# Side-chain replacements in a nanobody against glutaredoxin

The target is a bacterial glutaredoxin: MKIQIYTTQICPFCTAAKQLLSSKALPFDEIKVDNNPNLRAEMERLSGQYTVPQIWVSGSHVGGYTDLVECDRSGRLDAMLDD

The starting nanobody, numbered sequentially along its chain, is: QVQLVESGGGLVQAGGSLRLSCAASGRTEGIEFMGWFRQAPGKEREIVGAIKWSDGITYYADSVRGRVTISRDYAQNTVYLQMNSLKPEDTAVYYCAAEAIYRRGGGKRPVAEGYWGQGTQVTVSS

The two are predicted to dock like this:
Amino acid sequence: MKIQIYTTQICPFCTAAKQLLSSKALPFDEIKVDNNPNLRAEMERLSGQYTVPQIWVSGSHVGGYTDLVECDRSGRLDAMLDD
Amino acid sequence: QVQLVESGGGLVQAGGSLRLSCAASGRTEGIEFMGWFRQAPGKEREIVGAIKWSDGITYYADSVRGRVTISRDYAQNTVYLQMNSLKPEDTAVYYCAAEAIYRRGGGKRPVAEGYWGQGTQVTVSS
């Protein structure tokens, strides 16, 4: 899928990010990093961030929940998905 | 570990206003975001909005466009939700949420954790 989201099981803003994507009917791959230090390290290496969620759209790092909201509101999310 | 306690819920008439508070206690030094979610009967919990703790920048869900304001008291680790022009559709349990990062010394990775409050009921009568 064009969208990947890294999450943990107990993560309020992961829930919010997935709901935003679902509300726009956008499919995504969820990568749960609970109890998986290798996946968590990969997320940190690729994003430069330690927190979840972390979202990629069409191979480009968007950031966390608040970054996704701004990306959507600016029209950039739709533009990235057209590529 | 962070504890979140919501207050300020209650019964209010349509068109009215209500202010919710959420006090954070415990290891609050790591808080990066605080925010508000709500869950109406028979529905999934949905975000209302969030505030970035360091600079106070706010983000709101489209469903509450222009009717809510999130603010913070940085010194007391308290976040507020001001709700105006309330509608019966705003009836829900409102939950405070926080995301925190804790730095560990010696080159270790930081620990990131999420927290939920117990919730406070808001009921909007027609």

Every structure and effect described here comes from computational prediction, and none from measurement.

## E99->I and A112->D

Both replacements lie in the nanobody's CDR3. E99 rests against target F13 and hydrogen-bonds to its backbone, while A112 touches target T51. Set against the starting design, the variant is predicted to bind better. It becomes the parent, the design on which further replacements are made.

I99 meets target P12 and F13. D112 keeps the T51 contact and adds a salt bridge to target R40 and a hydrogen bond to the backbone of V52. Elsewhere, binder R45 loses its backbone hydrogen bond to target Q19, and binder I47 leaves F13. The new polar links plausibly outweigh these losses, although neither replacement can be credited alone.

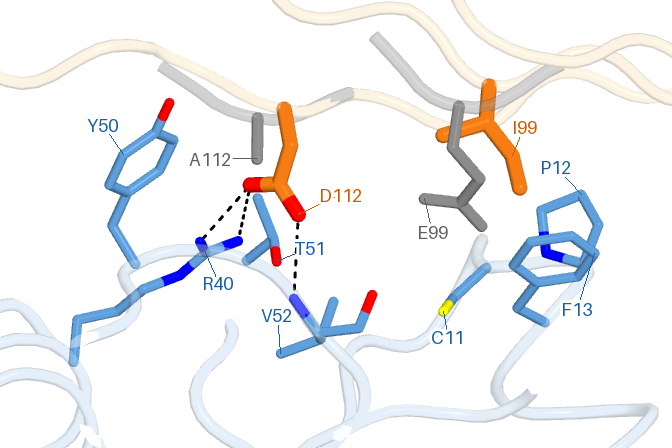
E99->I and A112->D, with old side chains in gray, new ones in orange, and target residues, including P12, F13, R40, T51 and V52, in blue. These views use one predicted model apiece and draw its polar contacts as dashes; the description keeps to bonds found in a majority of the models.

## G114->H

G114, in CDR3, only grazes target I10 and P12. As modelled, G114->H is a large gain for binding, and it is carried forward.

The histidine lies against target C11, P12 and V52, apparently filling a space that glycine leaves empty. Binder R45 regains its bond to Q19, binder F33 reaches target T66, and binder Y59 hydrogen-bonds to target E70, while I99 gives up P12.

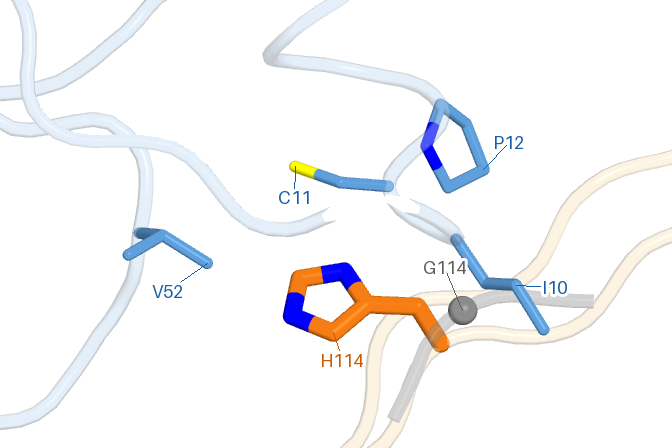
G114->H beside target I10, C11, P12 and V52.

## D112->V and Y115->W

In CDR3, D112 engages target R40, T51 and V52, while Y115 just brushes target P12. It would seem that this pair leaves predicted affinity much lower, so the parent stays.

V112 touches target Y50 and T51 but can form neither the salt bridge nor the hydrogen bond. W115 remains marginal. Losing the aspartate's bonds is the likelier cause, though the tryptophan may contribute.

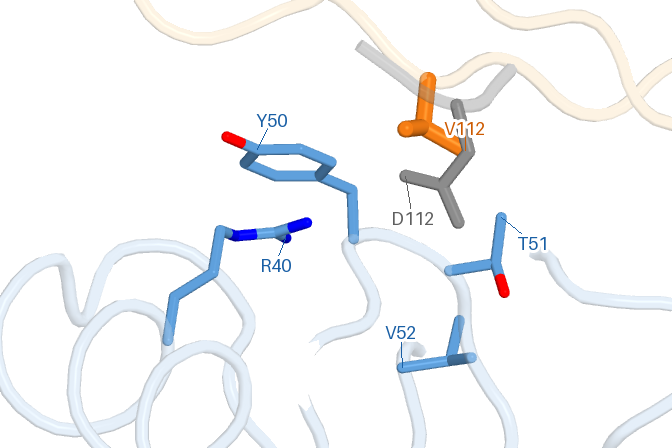
D112->V beside target R40, Y50, T51 and V52.

## Y59->F and D112->L

Y59, in CDR2, lies along target helix residues T66, V69 and E70 and hydrogen-bonds to E70. D112 links CDR3 to target R40, T51 and V52. In brief, the prediction for this pair is much worse, and neither replacement is kept.

F59 retains only T66, and L112 only T51. Leucine resembles aspartate in shape but has no charge to offer R40, which may explain the loss. The share of F59 cannot be separated out.

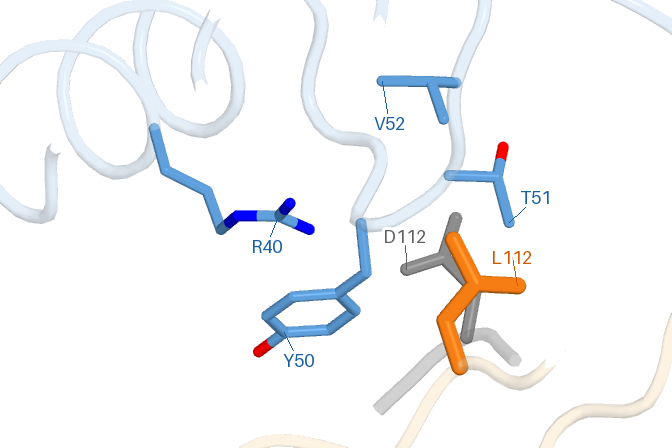
D112->L beside target R40, Y50, T51 and V52.

## F33->L

F33, in CDR1, contacts target F13 and T66. Compared with the parent, the F33->L variant has better computed binding and takes its place.

Leucine keeps the same partners. Around it, binder F37 and I47 now reach target F13, and binder K52 reaches T66. A less bulky side chain here may let the neighbours settle closer to the target's helices.

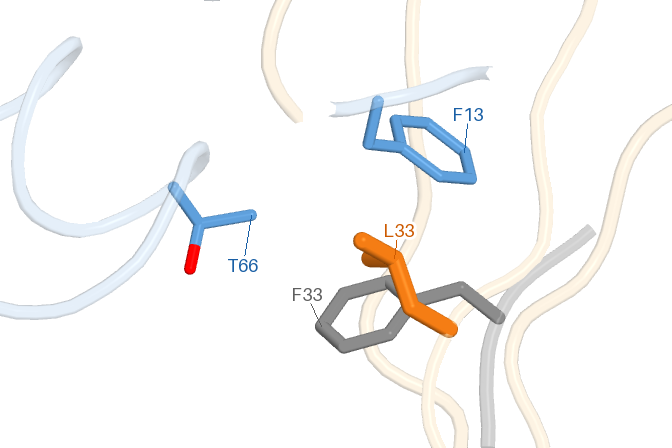
F33->L beside target F13 and T66.

## L33->I and D112->E

Binder L33 touches target F13 and T66, and D112 holds target R40, T51 and V52. On the model's reading, these replacements are a large loss for binding, and the parent stands.

I33 loses T66. E112 reproduces the aspartate's interactions, yet binder H114 parts from V52. The longer acid may displace the loop, or isoleucine's branch near the backbone may fit poorly; this variant cannot distinguish the two.

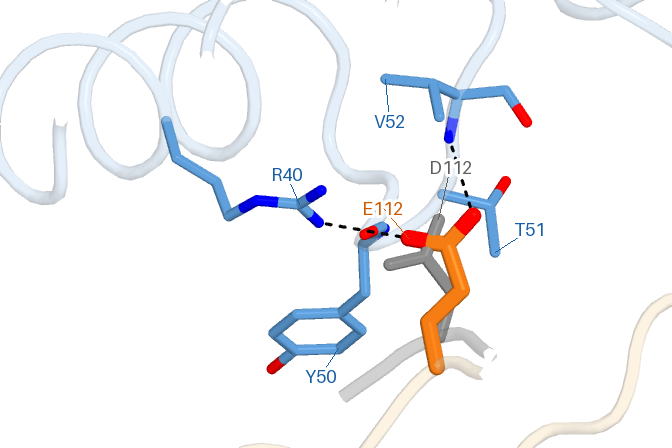
D112->E beside target R40, Y50, T51 and V52.

## G35->I

G35, in CDR1, makes only faint contact with target F13. G35->I appears to leave computed affinity far lower, and it is dropped.

Isoleucine does reach F13, but binder F37 and I47 lose that ring, and H114 loses target V52. A new backbone hydrogen bond from I47 to target Q19 does not compensate. Glycine probably provides the room in which F13 sits.

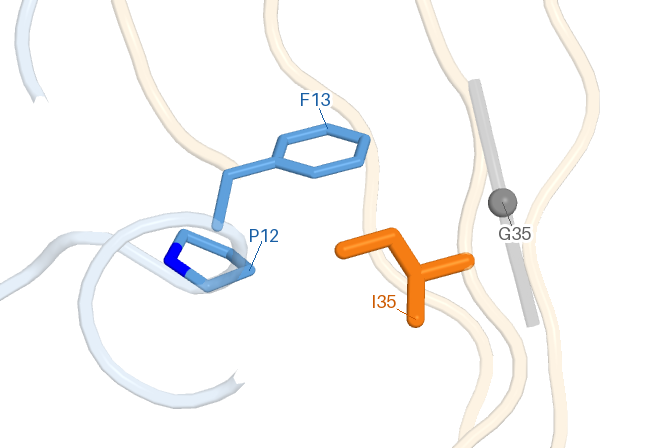
G35->I beside target P12 and F13.

## P110->W

P110, in CDR3, leans on Y50 in a target loop. In a word, the predicted effect of P110->W is neutral, so proline stays.

Tryptophan also meets Y50, while binder I101 slips off target T51. The larger ring finds no new partner, which suggests that bulk has little to gain here.

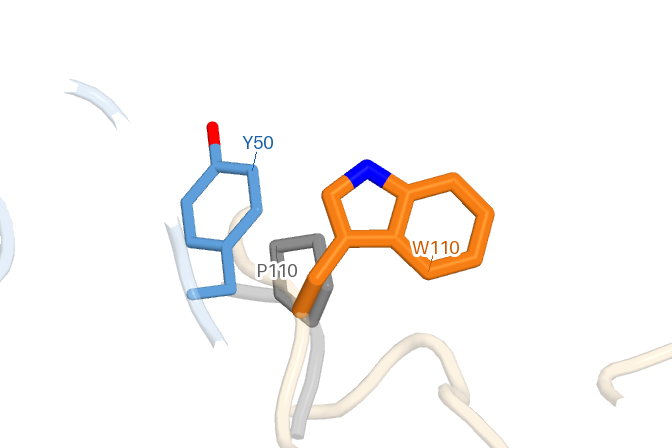
P110->W beside target Y50.

## L33->Q

The parent's L33 sits against target F13 and T66. Weighed against that design, the L33->Q variant is judged equivalent in predicted binding and is not adopted.

Glutamine keeps F13 but loses T66, and binder A50 picks up target Y65. Position 33 thus seems not to require a hydrophobic residue. Leucine and glutamine share moderate size and an unbranched beta carbon, which may matter more.

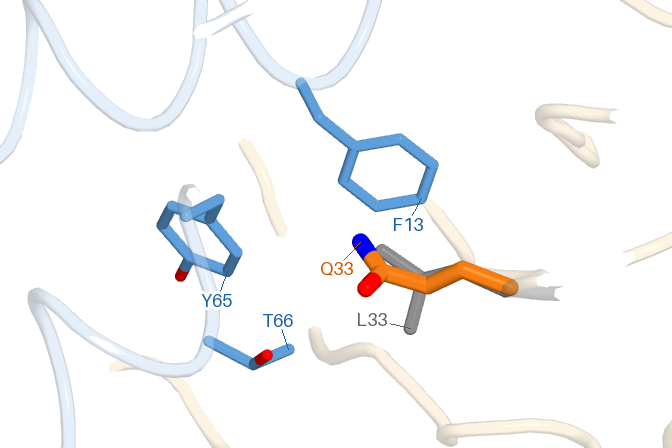
L33->Q beside target F13, Y65 and T66.

## I99->K

I99, in CDR3, touches target F13. As far as the prediction goes, I99->K is a non-event for binding, and isoleucine remains.

Lysine still contacts F13 and extends to target T51, forming a hydrogen bond. Its hydrocarbon stem probably stands in for isoleucine, while the cost of drawing its charged tip from water may cancel the bond's benefit.

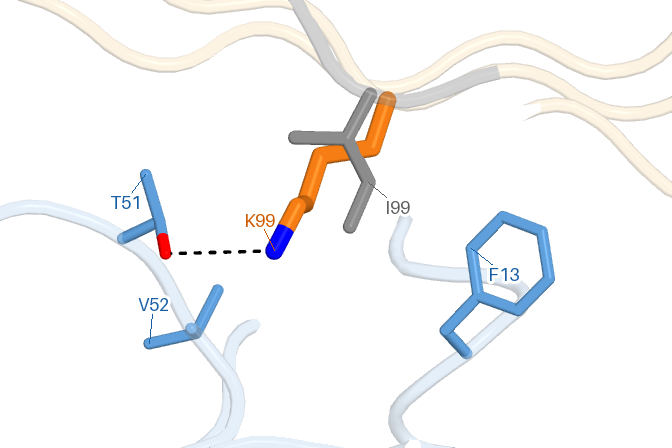
I99->K beside target F13, T51 and V52.

## P110->R

Binder P110 has target Y50 as its partner. It would seem that P110->R leaves modelled affinity about where it was, and the parent is unchanged.

Arginine also lies against Y50, but neighbouring binder R109 loses its salt bridge to target E44. That bridge may contribute little, or the new side chain may make up for it.

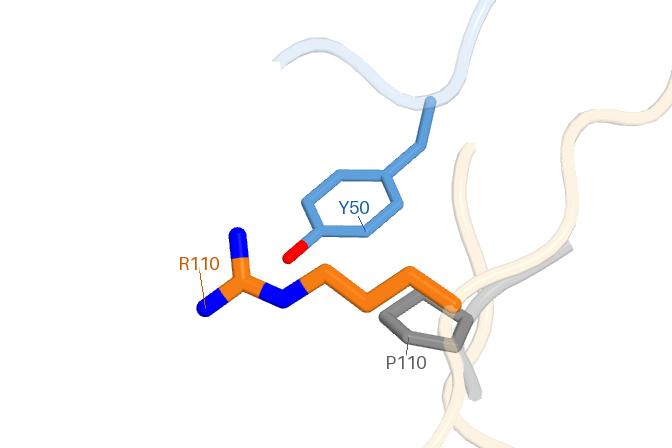
P110->R beside target Y50.

## A98->W and H114->L

Within CDR3, A98 scarcely meets target F13, whereas H114 contacts target C11, P12 and V52. Summed up, the computed result is much worse, and the variant is set aside.

W98 finds no lasting partner on the target, and L114 retains only P12. Binder D112 loses its hydrogen bond to V52, and binder F37 and A97 lose target A16 and P12, respectively. Removing histidine plausibly loosens the loop, but the bulky tryptophan could also distort it.

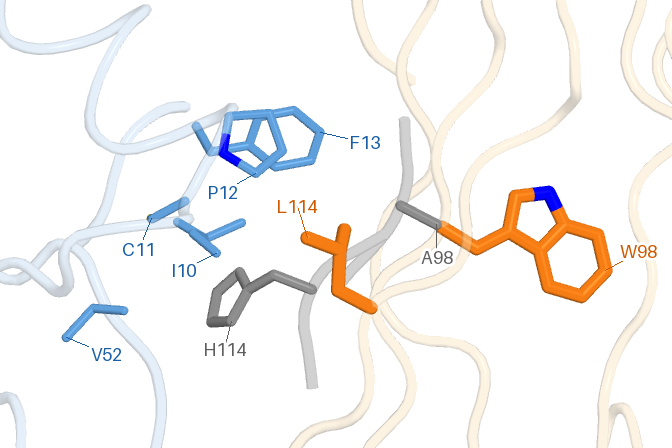
A98->W and H114->L beside target I10, C11, P12, F13 and V52.

## T58->I and I99->V

T58, in CDR2, has no consistent contact with the target, and I99 rests on target F13. Assessed against the parent, this variant is expected to bind about equally well and is not carried forward.

I58 stays out of the interface and V99 keeps F13, while binder K52 loses target T66. As with lysine, modest nonpolar contact with F13 seems sufficient at position 99.

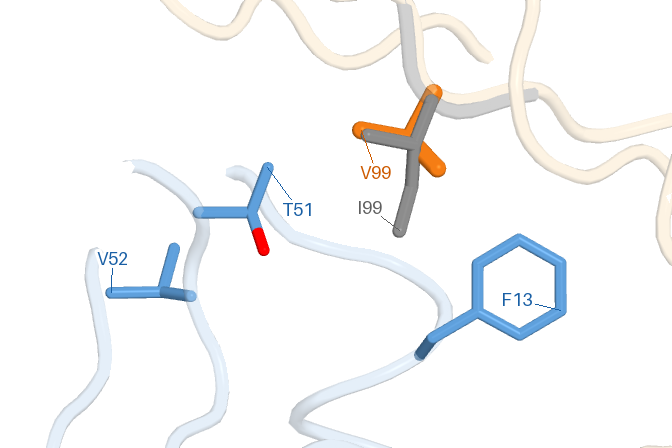
I99->V beside target F13, T51 and V52.

## Y59->T

Binder Y59 spans target T66, V69 and E70, with a hydrogen bond to E70. In the model's view, Y59->T makes little difference to binding, so tyrosine is retained.

Threonine touches only V69, and binder K52 loses T66. The aromatic ring and its hydrogen bond appear dispensable, which points to D112->L as the likelier problem in the earlier pairing with Y59->F.

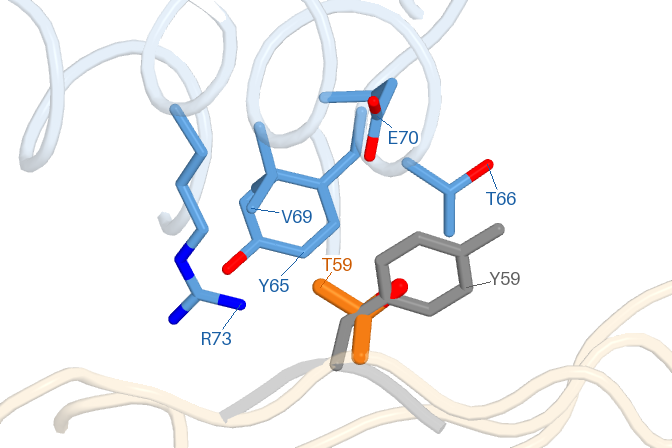
Y59->T beside target Y65, T66, V69, E70 and R73.

## A97->W and Y115->W

At the base of CDR3, A97 sits against target P12 and F13, while Y115 only skims P12. Together the replacements appear to leave predicted affinity far lower, and both are discarded.

The variant cannot be placed reliably on the target, so its contacts are unknown. Tryptophan may overfill the space at position 97. However, Y115->W occurs only in pairs that fare badly and cannot be cleared.

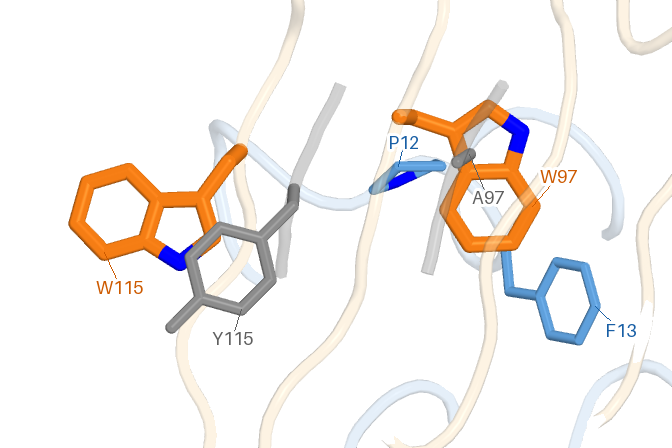
A97->W and Y115->W with target P12 and F13.

## A97->P

The small side chain of binder A97 meets target P12 and F13. The one-word summary of the prediction for A97->P is worse, and alanine stays.

Proline touches the same residues, so the contacts do not explain the decline. Its constrained backbone and missing amide hydrogen may disturb the strand leading into CDR3.

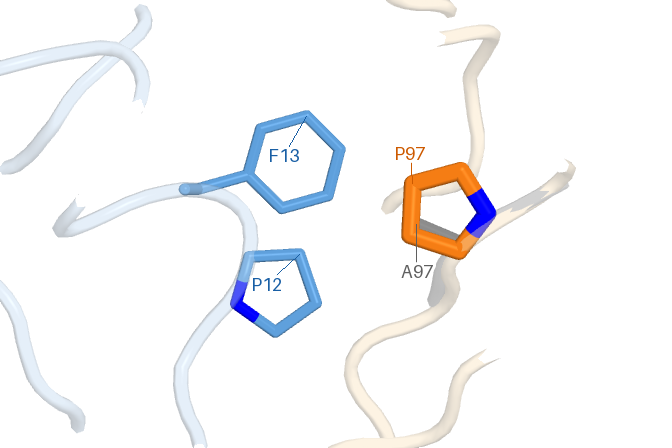
A97->P beside target P12 and F13.

## H114->M

Binder H114 nestles among target C11, P12 and V52. Next to the parent, the H114->M variant is judged much worse in modelled binding, so histidine is kept.

Methionine reaches the same residues, but binder D112 loses its hydrogen bond to the V52 backbone, as it does in the variant containing L114. Filling the space seems insufficient. The flat, polar ring of histidine may also help to position the aspartate.

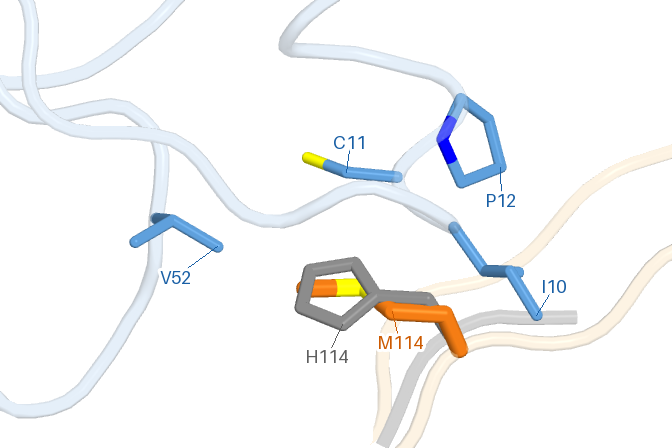
H114->M beside target I10, C11, P12 and V52.

## Y59->I

In the parent, Y59 covers target T66 and V69 and bonds to E70. Going by the computation, Y59->I is a non-event for binding, and the parent remains.

Isoleucine keeps T66 and V69 but not E70. This agrees with the threonine variant in suggesting that the link to E70 adds little.

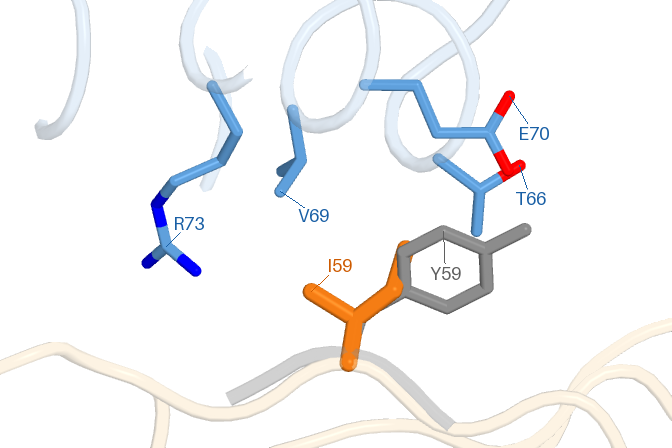
Y59->I beside target T66, V69, E70 and R73.

## G35->W

Binder G35 lies just within reach of target F13. It would seem that G35->W leaves expected affinity much lower, and glycine is retained.

No trustworthy arrangement of the complex emerges, so there are no contacts to interpret. Taken with G35->I, the result suggests that a bulky side chain takes space that F13 needs.

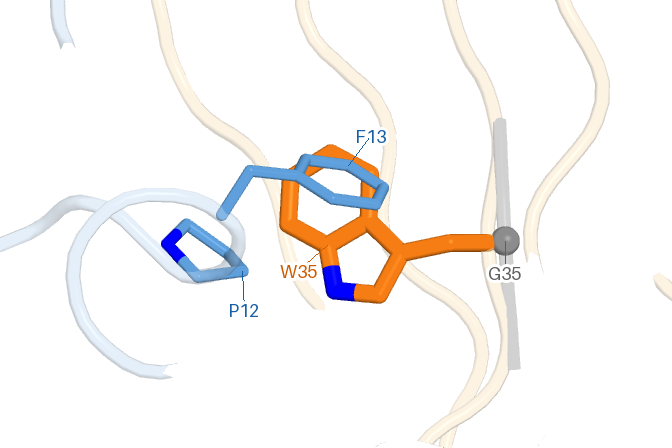
G35->W, laid onto the parent's pose, with target P12 and F13.

## The resulting design and what the target favors

The best design carries F33->L, E99->I, A112->D and G114->H. Its interface is modelled with confidence, and it is predicted to bind far better than the starting nanobody.

Its sequence is: QVQLVESGGGLVQAGGSLRLSCAASGRTEGIELMGWFRQAPGKEREIVGAIKWSDGITYYADSVRGRVTISRDYAQNTVYLQMNSLKPEDTAVYYCAAIAIYRRGGGKRPVDEHYWGQGTQVTVSS

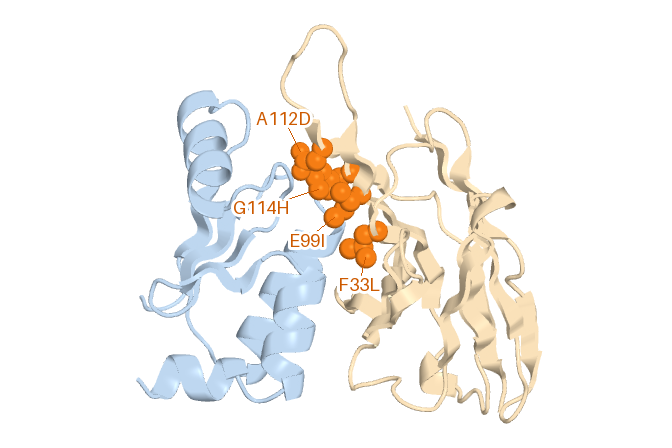
The whole final complex, with the target in pale blue, the binder in pale orange and side chains that differ from the start as orange spheres.

The predictions favor a roomy, largely nonpolar cradle for target P12 and F13, formed by binder L33, F37, I47, A50, A97, I99 and W116. Glycine is preferred at 35 and alanine at 97. Position 33 suits a medium side chain such as leucine or glutamine, and 99 accepts isoleucine, valine or lysine.

Beside this cradle, they favor histidine at 114 against target C11, P12 and V52, the clearest single gain. They also favor aspartate at 112, facing target R40 and the V52 backbone, although that evidence comes entirely from paired replacements. Binder positions 59 and 110 tolerate quite different side chains without predicted benefit.

The changes to avoid are bulk at 35, proline and probably tryptophan at 97, nonpolar substitutes for H114, and probably removal or lengthening of the acid at 112.